# Antibody variants against a DUF1653 domain-containing protein

Target sequence: MREIKIGGKYKHYKGNLYEVIMVARDSDNPKRELVVYRGLYDSPEFGKNPVWVRSKEDFLAKVTEDGKTFFKFEEVMRKTE

Starting antibody Fv, with heavy (H:) and light (L:) chains each numbered sequentially: VH: EVQLVESGGGLIQPGGSLRLSCAASGFTFSDYHMSWVRQAPGKGLEWVSVISSGGSTYYADSVKGRFTISRDNSKNTLYLQMSSLRAEDTAVYYCARGLGSGLFYWGQGTMVTVSS VL: DIQMTQSPFTLSASVGDRVTITCRASQSIGSFLNWYQQKPGKAPKLLIYAATSLDSGVPSRFSGSESGTDFTLTISSLQPEDFATYYCQQDLDNRPTFGQGTKVEIK

Co-folded model of the target and the binder:
Amino acid sequence: MREIKIGGKYKHYKGNLYEVIMVARDSDNPKRELVVYRGLYDSPEFGKNPVWVRSKEDFLAKVTEDGKTFFKFEEVMRKTE
Amino acid sequence: EVQLVESGGGLIQPGGSLRLSCAASGFTFSDYHMSWVRQAPGKGLEWVSVISSGGSTYYADSVKGRFTISRDNSKNTLYLQMSSLRAEDTAVYYCARGLGSGLFYWGQGTMVTVSS
Amino acid sequence: DIQMTQSPFTLSASVGDRVTITCRASQSIGSFLNWYQQKPGKAPKLLIYAATSLDSGVPSRFSGSESGTDFTLTISSLQPEDFATYYCQQDLDNRPTFGQGTKVEIK
């Protein structure tokens, strides 16, 4: 299972870039982990750098669209300074 | 089925302006990044511009300041406004839809010729 | 911008040959690399995405591999319909760039 990197940058399969802020636990079900992440974009509807949450399982999942299979979020390798 | 149809190409003199359009169908247009890619006769592919689903725009250095990409999500249409055209802008211009930057669907292209 | 250096620019081969085309990125791009085929007078067609994944309908004789910043498209047994120009493209970020292309000519 892939490791989620706090502060890591990820590319959503539809093309938007995101940064993971933290991973939290559901206090009512602590085995359920939630990924809190921000968009590296401005949204007319949700403002600058909108913040999102989804389960860790869903964040790490694969998706199939147009006959092609991707990780829903794939880590973008860091560039040297 | 995904369809992309470019239009607006033609012959123009250097320094002129031209607007290309790309009519999209078969998908939720507003969900996707859209790109223009060009190919000069006998040459390779050159990325020109991309507009994100959220409206952020990016340009190749060769066209920055002269070309403007835009989209009208209510009309499912992508645009490229070209100005200060040069002979080296002569190319077939393709509209492309990707998942992200990957260009999985392409139109058939529209020819722009910049010549005296 | 990330530069994609593709080689060779032109390749002549016979039907049945194993053909290898190489693309090198100027910096690390992970697996964010696509391969396209373009036949004369046609728009490009995706062959491989995510460096190694075949698009649906692409014959199994096509394969992709990666090692560091080096990427390879291989045609295991060249067919007459594989006469085309091949391009790599990085899609790491919102400024995608293409390699210069490799024209594959059938002897």
């Amino acid at each position: 299972m892939r490791e989620i990197k706090i502060g890591g940058k990820y590319k959503h399969y539809k093309g938007n870039l995101y940064e993971v802020i933290m991973v939290a636990r559901d206090s009512d079900n602590p085995k359920r982990e939630l990924v809190v992440y921000r968009g590296l974009y401005d949204s007319p509807e949700f403002g600058k750098n909108p913040v999102w949450v989804r389960s860790k399982e869903d964040f790490l999942a694969k998706v199939t669209e147009d006959g092609k299979t991707f990780f829903k979020f794939e880590e973008v390798m860091r560039k040297t300074e | 089925e995904v369809q992309l149809v470019e239009s607006g190409g033609g012959l123009i003199q250097p320094g002129g302006s031209l607007r290309l359009s790309c009519a999209a169908s078969g998908f939720t247009f507003s969900d996707y990044h859209m790109s223009w890619v060009r190919q000069a006769p006998g040459k390779g592919l050159e990325w020109v511009s991309v507009i994100s689903s959220g409206g952020s725009t990016y340009y190749a250095d060769s066209v920055k300041g002269r070309f403007t990409i835009s989209r009208d999500n209510s009309k499912n249409t992508l645009y490229l406004q070209m100005s200060s055209l040069r002979a080296e802008d002569t190319a077939v211009y393709y509209c492309a839809r990707g998942l992200g930057s990957g260009l999985f669907y392409w139109g058939q292209g529209t020819m722009v010729t910049v010549s005296s | 911008d990330i530069q994609m250096t593709q080689s060779p620019f032109t390749l002549s081969a016979s039907v049945g040959d194993r053909v290898t085309i190489t693309c090198r990125a100027s910096q690390s791009i992970g697996s964010f690399l696509n391969w396209y085929q373009q036949k004369p007078g046609k728009a490009p067609k995706l062959l491989i995405y995510a460096a190694t994944s075949l698009d649906s309908g692409v014959p199994s004789r096509f394969s992709g591999s990666e090692s560091g910043t080096d990427f390879t498209l291989t045609i295991s047994s060249l067919q007459p319909e594989d006469f085309a120009t091949y391009y790599c493209q990085q899609d790491l970020d919102n400024r995608p760039t293409f390699g210069q292309g490799t024209k594959v000519e059938i002897k």

All structures and binding effects here come from computational prediction, not measurement.

## H:S53Y/L:Q27Y/L:D55Q

Problem: How do tyrosines in CDR-H2 and CDR-L1 fare alongside a glutamine in CDR-L2?

Solution: The variant is disfavored by the calculation and cannot be placed reliably. In the starting baseline, H:S53 grazes the target's N16, L:Q27 rests against K79, and L:D55 forms a salt bridge with K68 (unprefixed residues are always the target's). Losing that charge pair could matter, as could the added bulk.

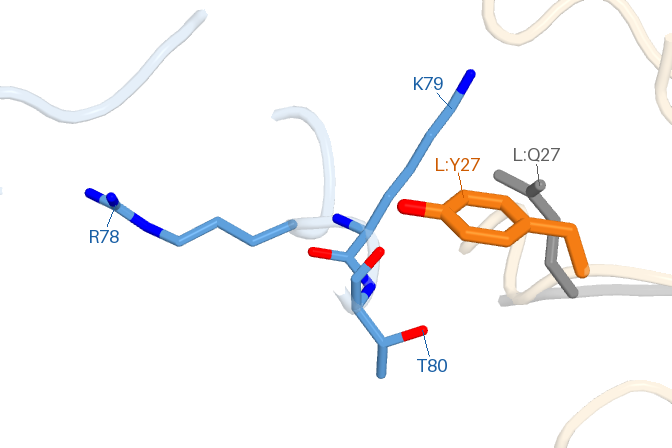
L:Q27Y is overlaid on the baseline pose near target R78, K79 and T80, with the old side chain gray, the new one orange and the target blue. Here and below, any dashes link polar atoms that lie close in one sampled model; the text goes by what most predictions agree on, which may be fewer bonds.

## H:G100A

Problem: What does adding a methyl group to this CDR-H3 glycine do?

Solution: The calculation disfavors it. H:G100 lies lightly against K11, Y13, K14 and G15, whereas alanine leaves the binding position uncertain. The loop may need glycine's close approach or unusual backbone freedom.

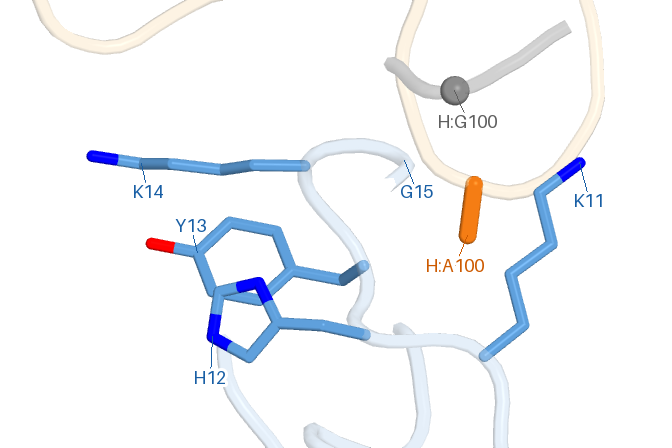
H:G100A is shown with target K11, H12, Y13, K14 and G15.

## L:F32D

Problem: Can aspartate stand in for this CDR-L1 aromatic ring?

Solution: This replacement is disfavored, and no dependable complex emerges. L:F32 lies against K11, E74 and V76. Aspartate might pair with the lysine, but it removes a broad nonpolar surface and brings negative charge near E74, both plausible costs.

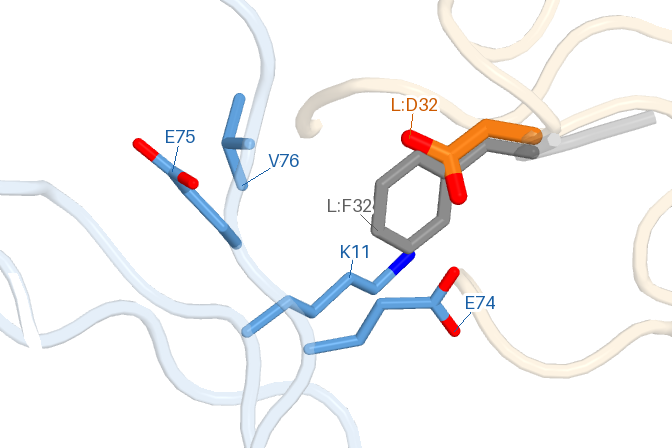
L:F32D is overlaid on the baseline pose beside target K11, E74, E75 and V76.

## H:R97Y

Problem: What follows when tyrosine replaces arginine at the base of CDR-H3?

Solution: The calculation rates the two about equally, so the baseline stays. The salt bridge from H:R97 to D66 disappears, tyrosine finds no lasting contact, and H:H33 loses touch with G15. That bridge apparently contributes little in this design.

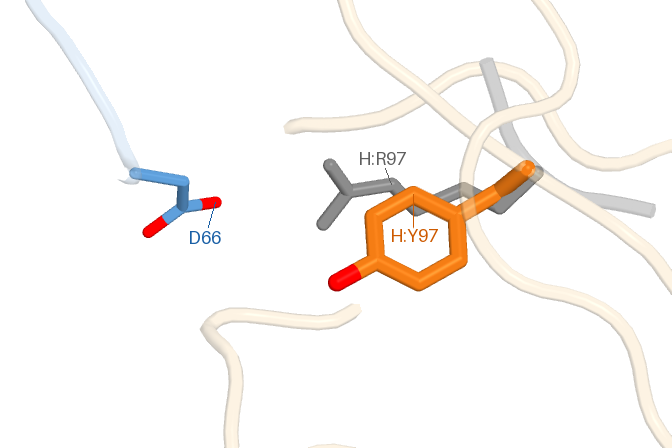
H:R97Y is shown with target D66.

## L:D55K

Problem: How does a charge reversal in CDR-L2 fare?

Solution: It is disfavored, with no trustworthy placement of the antibody. Lysine replaces the salt bridge to K68 with likely repulsion. Together with the earlier variant containing L:D55Q, this suggests that an acid suits the position.

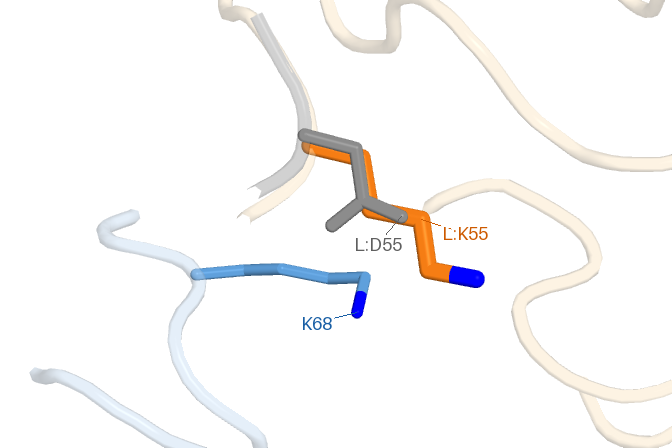
L:D55K is overlaid on the baseline pose beside target K68.

## H:H33T/H:S52N/H:G54E

Problem: What comes of a smaller residue in CDR-H1 and larger polar ones in CDR-H2?

Solution: The calculation favors the combination, which becomes the baseline. H:H33 lay against G15 and N16; threonine hydrogen-bonds to N16 and makes a backbone-to-backbone bond with K14. H:S52 had no lasting contact, while asparagine brushes N16 and Y41. H:G54 only skimmed D42 and P44, but glutamate lies against Y41 and hydrogen-bonds to S43.

H:S53 also gains a bond to N16, although the light chain loses contacts with K68, T69 and K79. The new polar network plausibly outweighs those losses, but no single replacement can be credited.

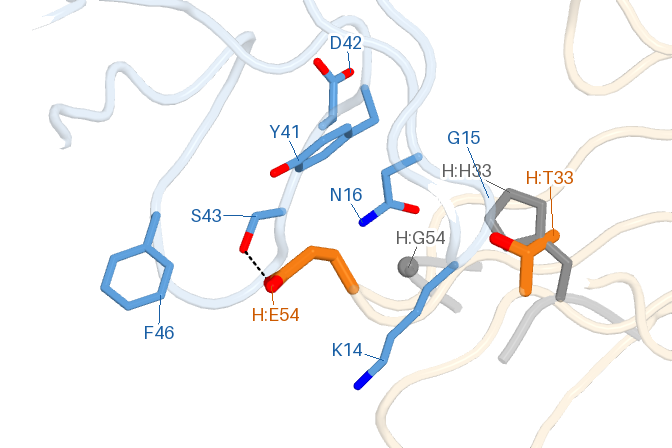
H:H33T and H:G54E are shown with target K14, G15, N16, Y41, D42, S43 and F46.

## H:D31W/H:S53H

Problem: How are rings in CDR-H1 and CDR-H2 received?

Solution: The pair is disfavored. H:D31 had a salt bridge to K14 and H:S53 a hydrogen bond to N16; the rings merely graze those partners. The H:T33 backbone bond to K14 and the H:E54 bond to S43 also vanish, suggesting that bulk disturbs the neighboring network.

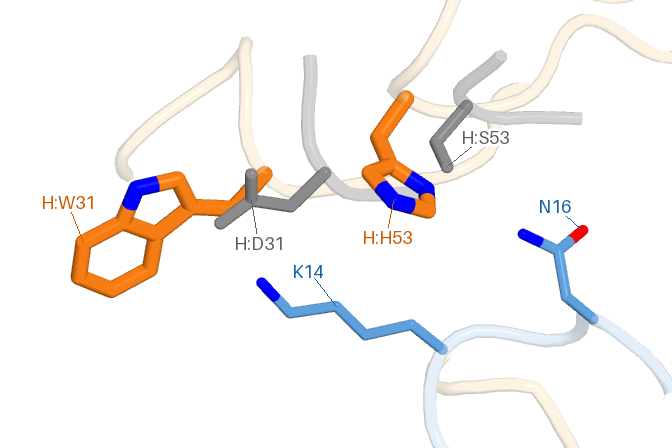
H:D31W and H:S53H are shown with target K14 and N16.

## H:Y32F/H:G100R/L:F32Y

Problem: What happens when CDR-H1 loses a hydroxyl, CDR-L1 gains one and CDR-H3 receives an arginine?

Solution: The calculation disfavors this variant. H:F32 still touches K14 and E65 but lacks tyrosine's hydrogen bond to E65. H:R100 keeps the backbone bond to Y13 and adds a salt bridge to E74, while L:Y32 bonds to the E74 backbone.

However, the H:T33 backbone bond to K14 and a salt bridge from L:D91 to K11 are lost. New bonds evidently need not compensate for established ones, though the responsible replacement is unclear.

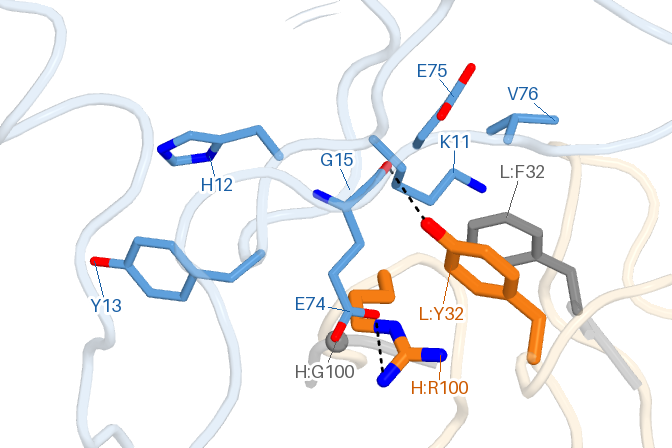
L:F32Y and H:G100R are shown with target K11, H12, Y13, G15, E74, E75 and V76.

## H:D31S/L:L92E

Problem: What is the effect of removing an acid from CDR-H1 and adding one to CDR-L3?

Solution: This pair is favored and carried forward. H:S31 stays against K14 without aspartate's salt bridge. L:E92 keeps leucine's contact with V76 and adds a hydrogen bond to the M77 backbone. Glutamate's methylene groups can cover a nonpolar neighbor while its tip accepts a bond, which may explain the gain, though neither replacement is tested alone.

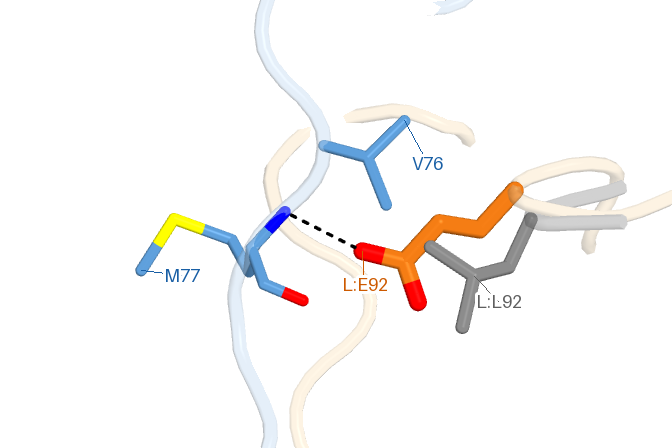
L:L92E is shown with target V76 and M77.

## H:T33H/H:E54G/L:R95K

Problem: How does restoring two original heavy-chain residues fare, with a conservative replacement in CDR-L3?

Solution: The calculation strongly disfavors the variant and cannot settle on a pose. It removes H:T33, which engages K14, G15 and N16, and H:E54, which engages Y41 and S43. Since L:R95 has no lasting target contact, the heavy-chain reversions are the likelier cause.

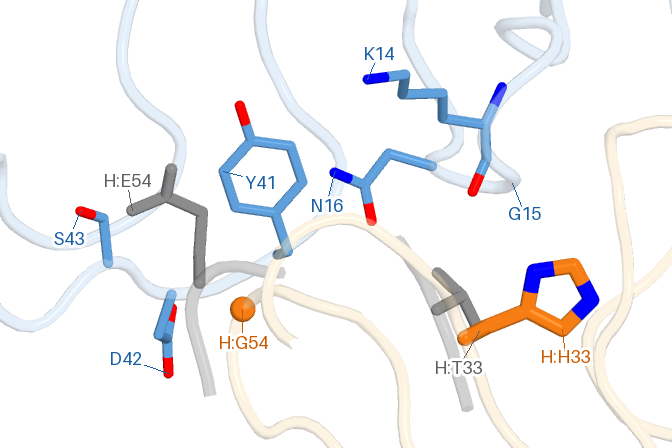
H:E54G and H:T33H are shown with target K14, G15, N16, Y41, D42 and S43.

## H:E54H/H:L99E/L:G30L

Problem: What results from histidine in CDR-H2, glutamate in CDR-H3 and leucine in CDR-L1?

Solution: The set is heavily disfavored, leaving no credible pose. H:E54 had bonded to S43, and L:G30 had just reached M77. H:L99 sat against Y13, E65, D66 and F70, where an acid would face aromatic rings and like charges. That mismatch is a reasonable suspect, but the other replacements may contribute.

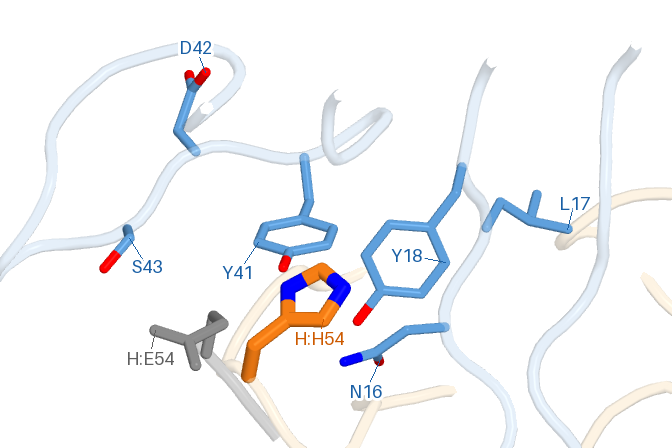
H:E54H is overlaid on the baseline pose near target N16, L17, Y18, Y41, D42 and S43.

## H:F104H

Problem: What does a smaller, polar ring do at this CDR-H3 position?

Solution: Histidine is favored by the calculation and joins the baseline. Phenylalanine lay against K68 and F70; histidine keeps the K68 contact and adds a hydrogen bond to it. An unprotonated ring nitrogen can accept a bond from lysine, which probably suits this site better than a purely nonpolar ring.

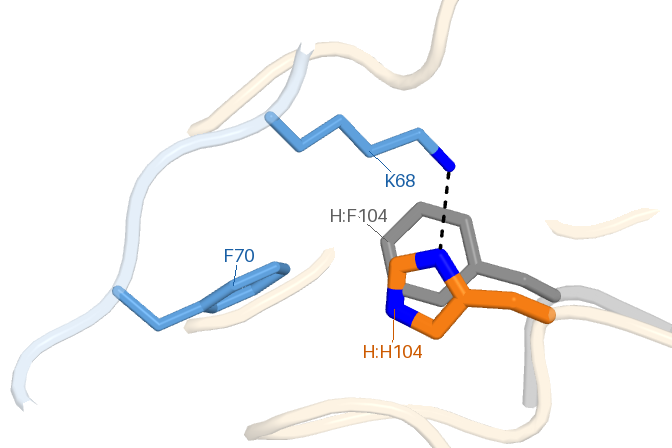
H:F104H is shown with target K68 and F70.

## L:E92Y

Problem: Can tyrosine take over from the CDR-L3 glutamate?

Solution: The calculation disfavors the exchange. Both residues touch V76, the only steady partner of L:E92 in the current baseline model. Elsewhere, a salt bridge from H:R97 to E65 disappears, as do contacts of L:F32 with E74 and L:Y49 with K68, while others form at D66 and E75. The ring may shift the interface, but its own contacts do not explain the result.

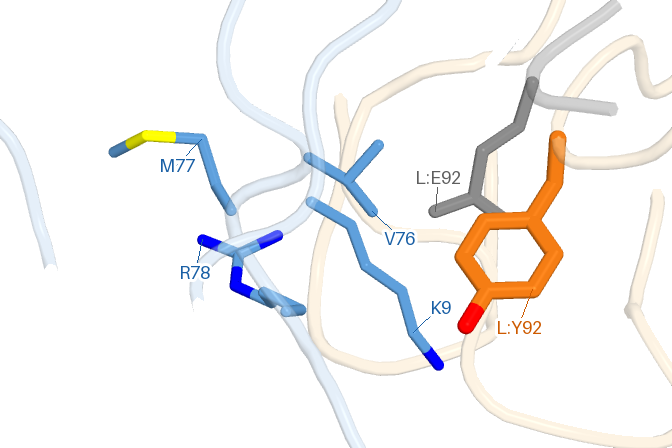
L:E92Y is shown with target K9, V76, M77 and R78.

## H:S31D/H:N52S/H:E54G

Problem: How does the design respond when these CDR-H1 and CDR-H2 positions revert?

Solution: The reversion is disfavored. H:D31 regains its salt bridge to K14, but H:S52 has less contact with N16 than asparagine did. H:G54 bonds to N16 through its backbone while giving up glutamate's hold on Y41 and S43. Contacts of H:T33 with G15 and L:D91 with K11 also go. The restored bridge seems insufficient to offset these losses.

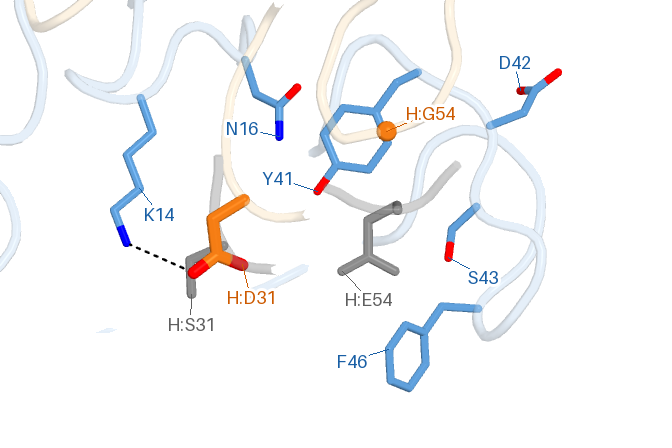
H:E54G and H:S31D are shown with target K14, N16, Y41, D42, S43 and F46.

## H:S56K

Problem: What does a long, basic side chain do here in CDR-H2?

Solution: The calculation favors lysine, and it enters the baseline. Serine's hydrogen bond to the D42 backbone gives way to contact with Y41, whose ring can accommodate lysine's long carbon chain. New bonds link the H:S53 backbone to N16 and L:N94 to the G15 backbone, although H:S31 leaves K14 and L:D91 loses its K11 salt bridge. The benefit may therefore be partly indirect.

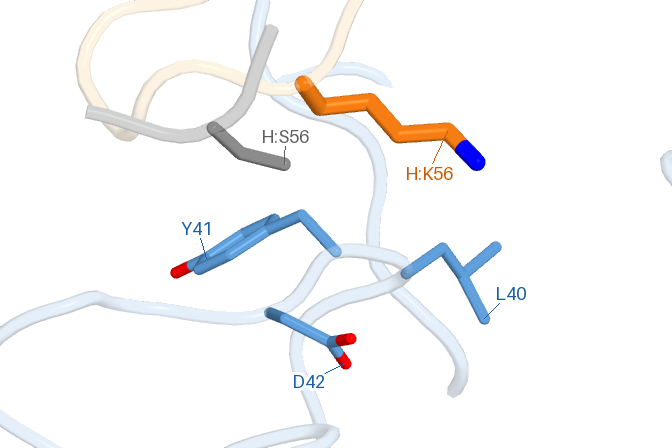
H:S56K is shown with target L40, Y41 and D42.

## H:N52W/L:S28H/L:Y49L

Problem: How do new rings in CDR-H2 and CDR-L1 fare with a leucine in the light-chain framework?

Solution: They are strongly disfavored, and the complex cannot be modelled with confidence. H:N52 had hydrogen-bonded to N16, L:S28 had skimmed M77 and R78, and L:Y49 had covered K68 and F70. Crowding near N16 and loss of the aromatic surface are both plausible causes.

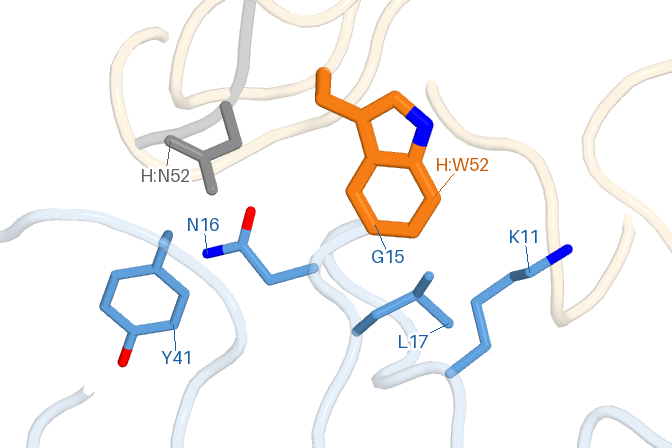
H:N52W is shown with target K11, G15, N16, L17 and Y41.

## The resulting design

The best design carries H:D31S/H:H33T/H:S52N/H:G54E/H:S56K/H:F104H/L:L92E. The calculation strongly favors it over the start and predicts its interface confidently.

Its sequence is: VH: EVQLVESGGGLIQPGGSLRLSCAASGFTFSSYTMSWVRQAPGKGLEWVSVINSEGKTYYADSVKGRFTISRDNSKNTLYLQMSSLRAEDTAVYYCARGLGSGLHYWGQGTMVTVSS VL: DIQMTQSPFTLSASVGDRVTITCRASQSIGSFLNWYQQKPGKAPKLLIYAATSLDSGVPSRFSGSESGTDFTLTISSLQPEDFATYYCQQDEDNRPTFGQGTKVEIK

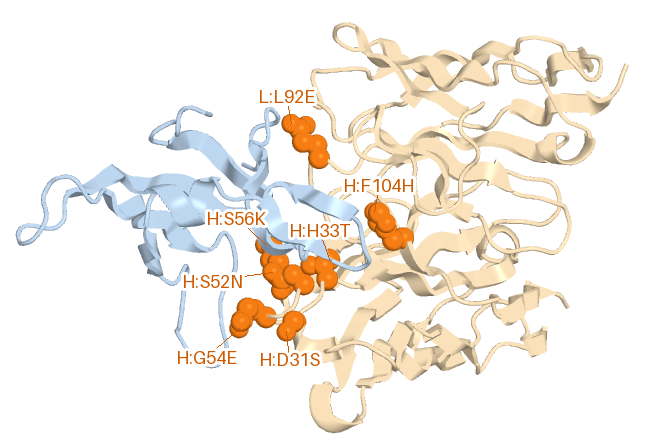
The whole complex is shown with the target pale blue, the binder pale orange and the side chains that differ from the start as orange spheres.

## What this target wants from a binder

Along target Y13 to N16, the predictions favor compact residues and close hydrogen bonding. H:G100 and H:T33 pair with the backbone, while H:N52 and H:S53 bond to N16. Nearby, longer side chains suit Y41: H:K56 rests against it, as does H:E54, which also bonds to S43.

Around E65, K68 and F70, the favored pattern mixes nonpolar surface with polar partners. H:L99 and L:Y49 supply the surface, H:Y32 bonds to E65, and H:H104 and the acidic L:D55 engage K68. Toward the target's C-terminus, aromatic L:F32 covers K11, E74 and V76. In the final model, L:E92 bonds to the M77 and R78 backbone, and L:D93 pairs with R78.

The predictions argue against enlarging H:G100, reversing the charge of L:D55, putting an acid at L:F32 or placing tyrosine at L:E92. Combined variants suggest, less firmly, avoiding bulky rings near K14 and N16 and an acid at H:L99. Salt bridges vary in predicted value: the one to K68 appears important, whereas the starting bridges to K14 and D66 appear dispensable.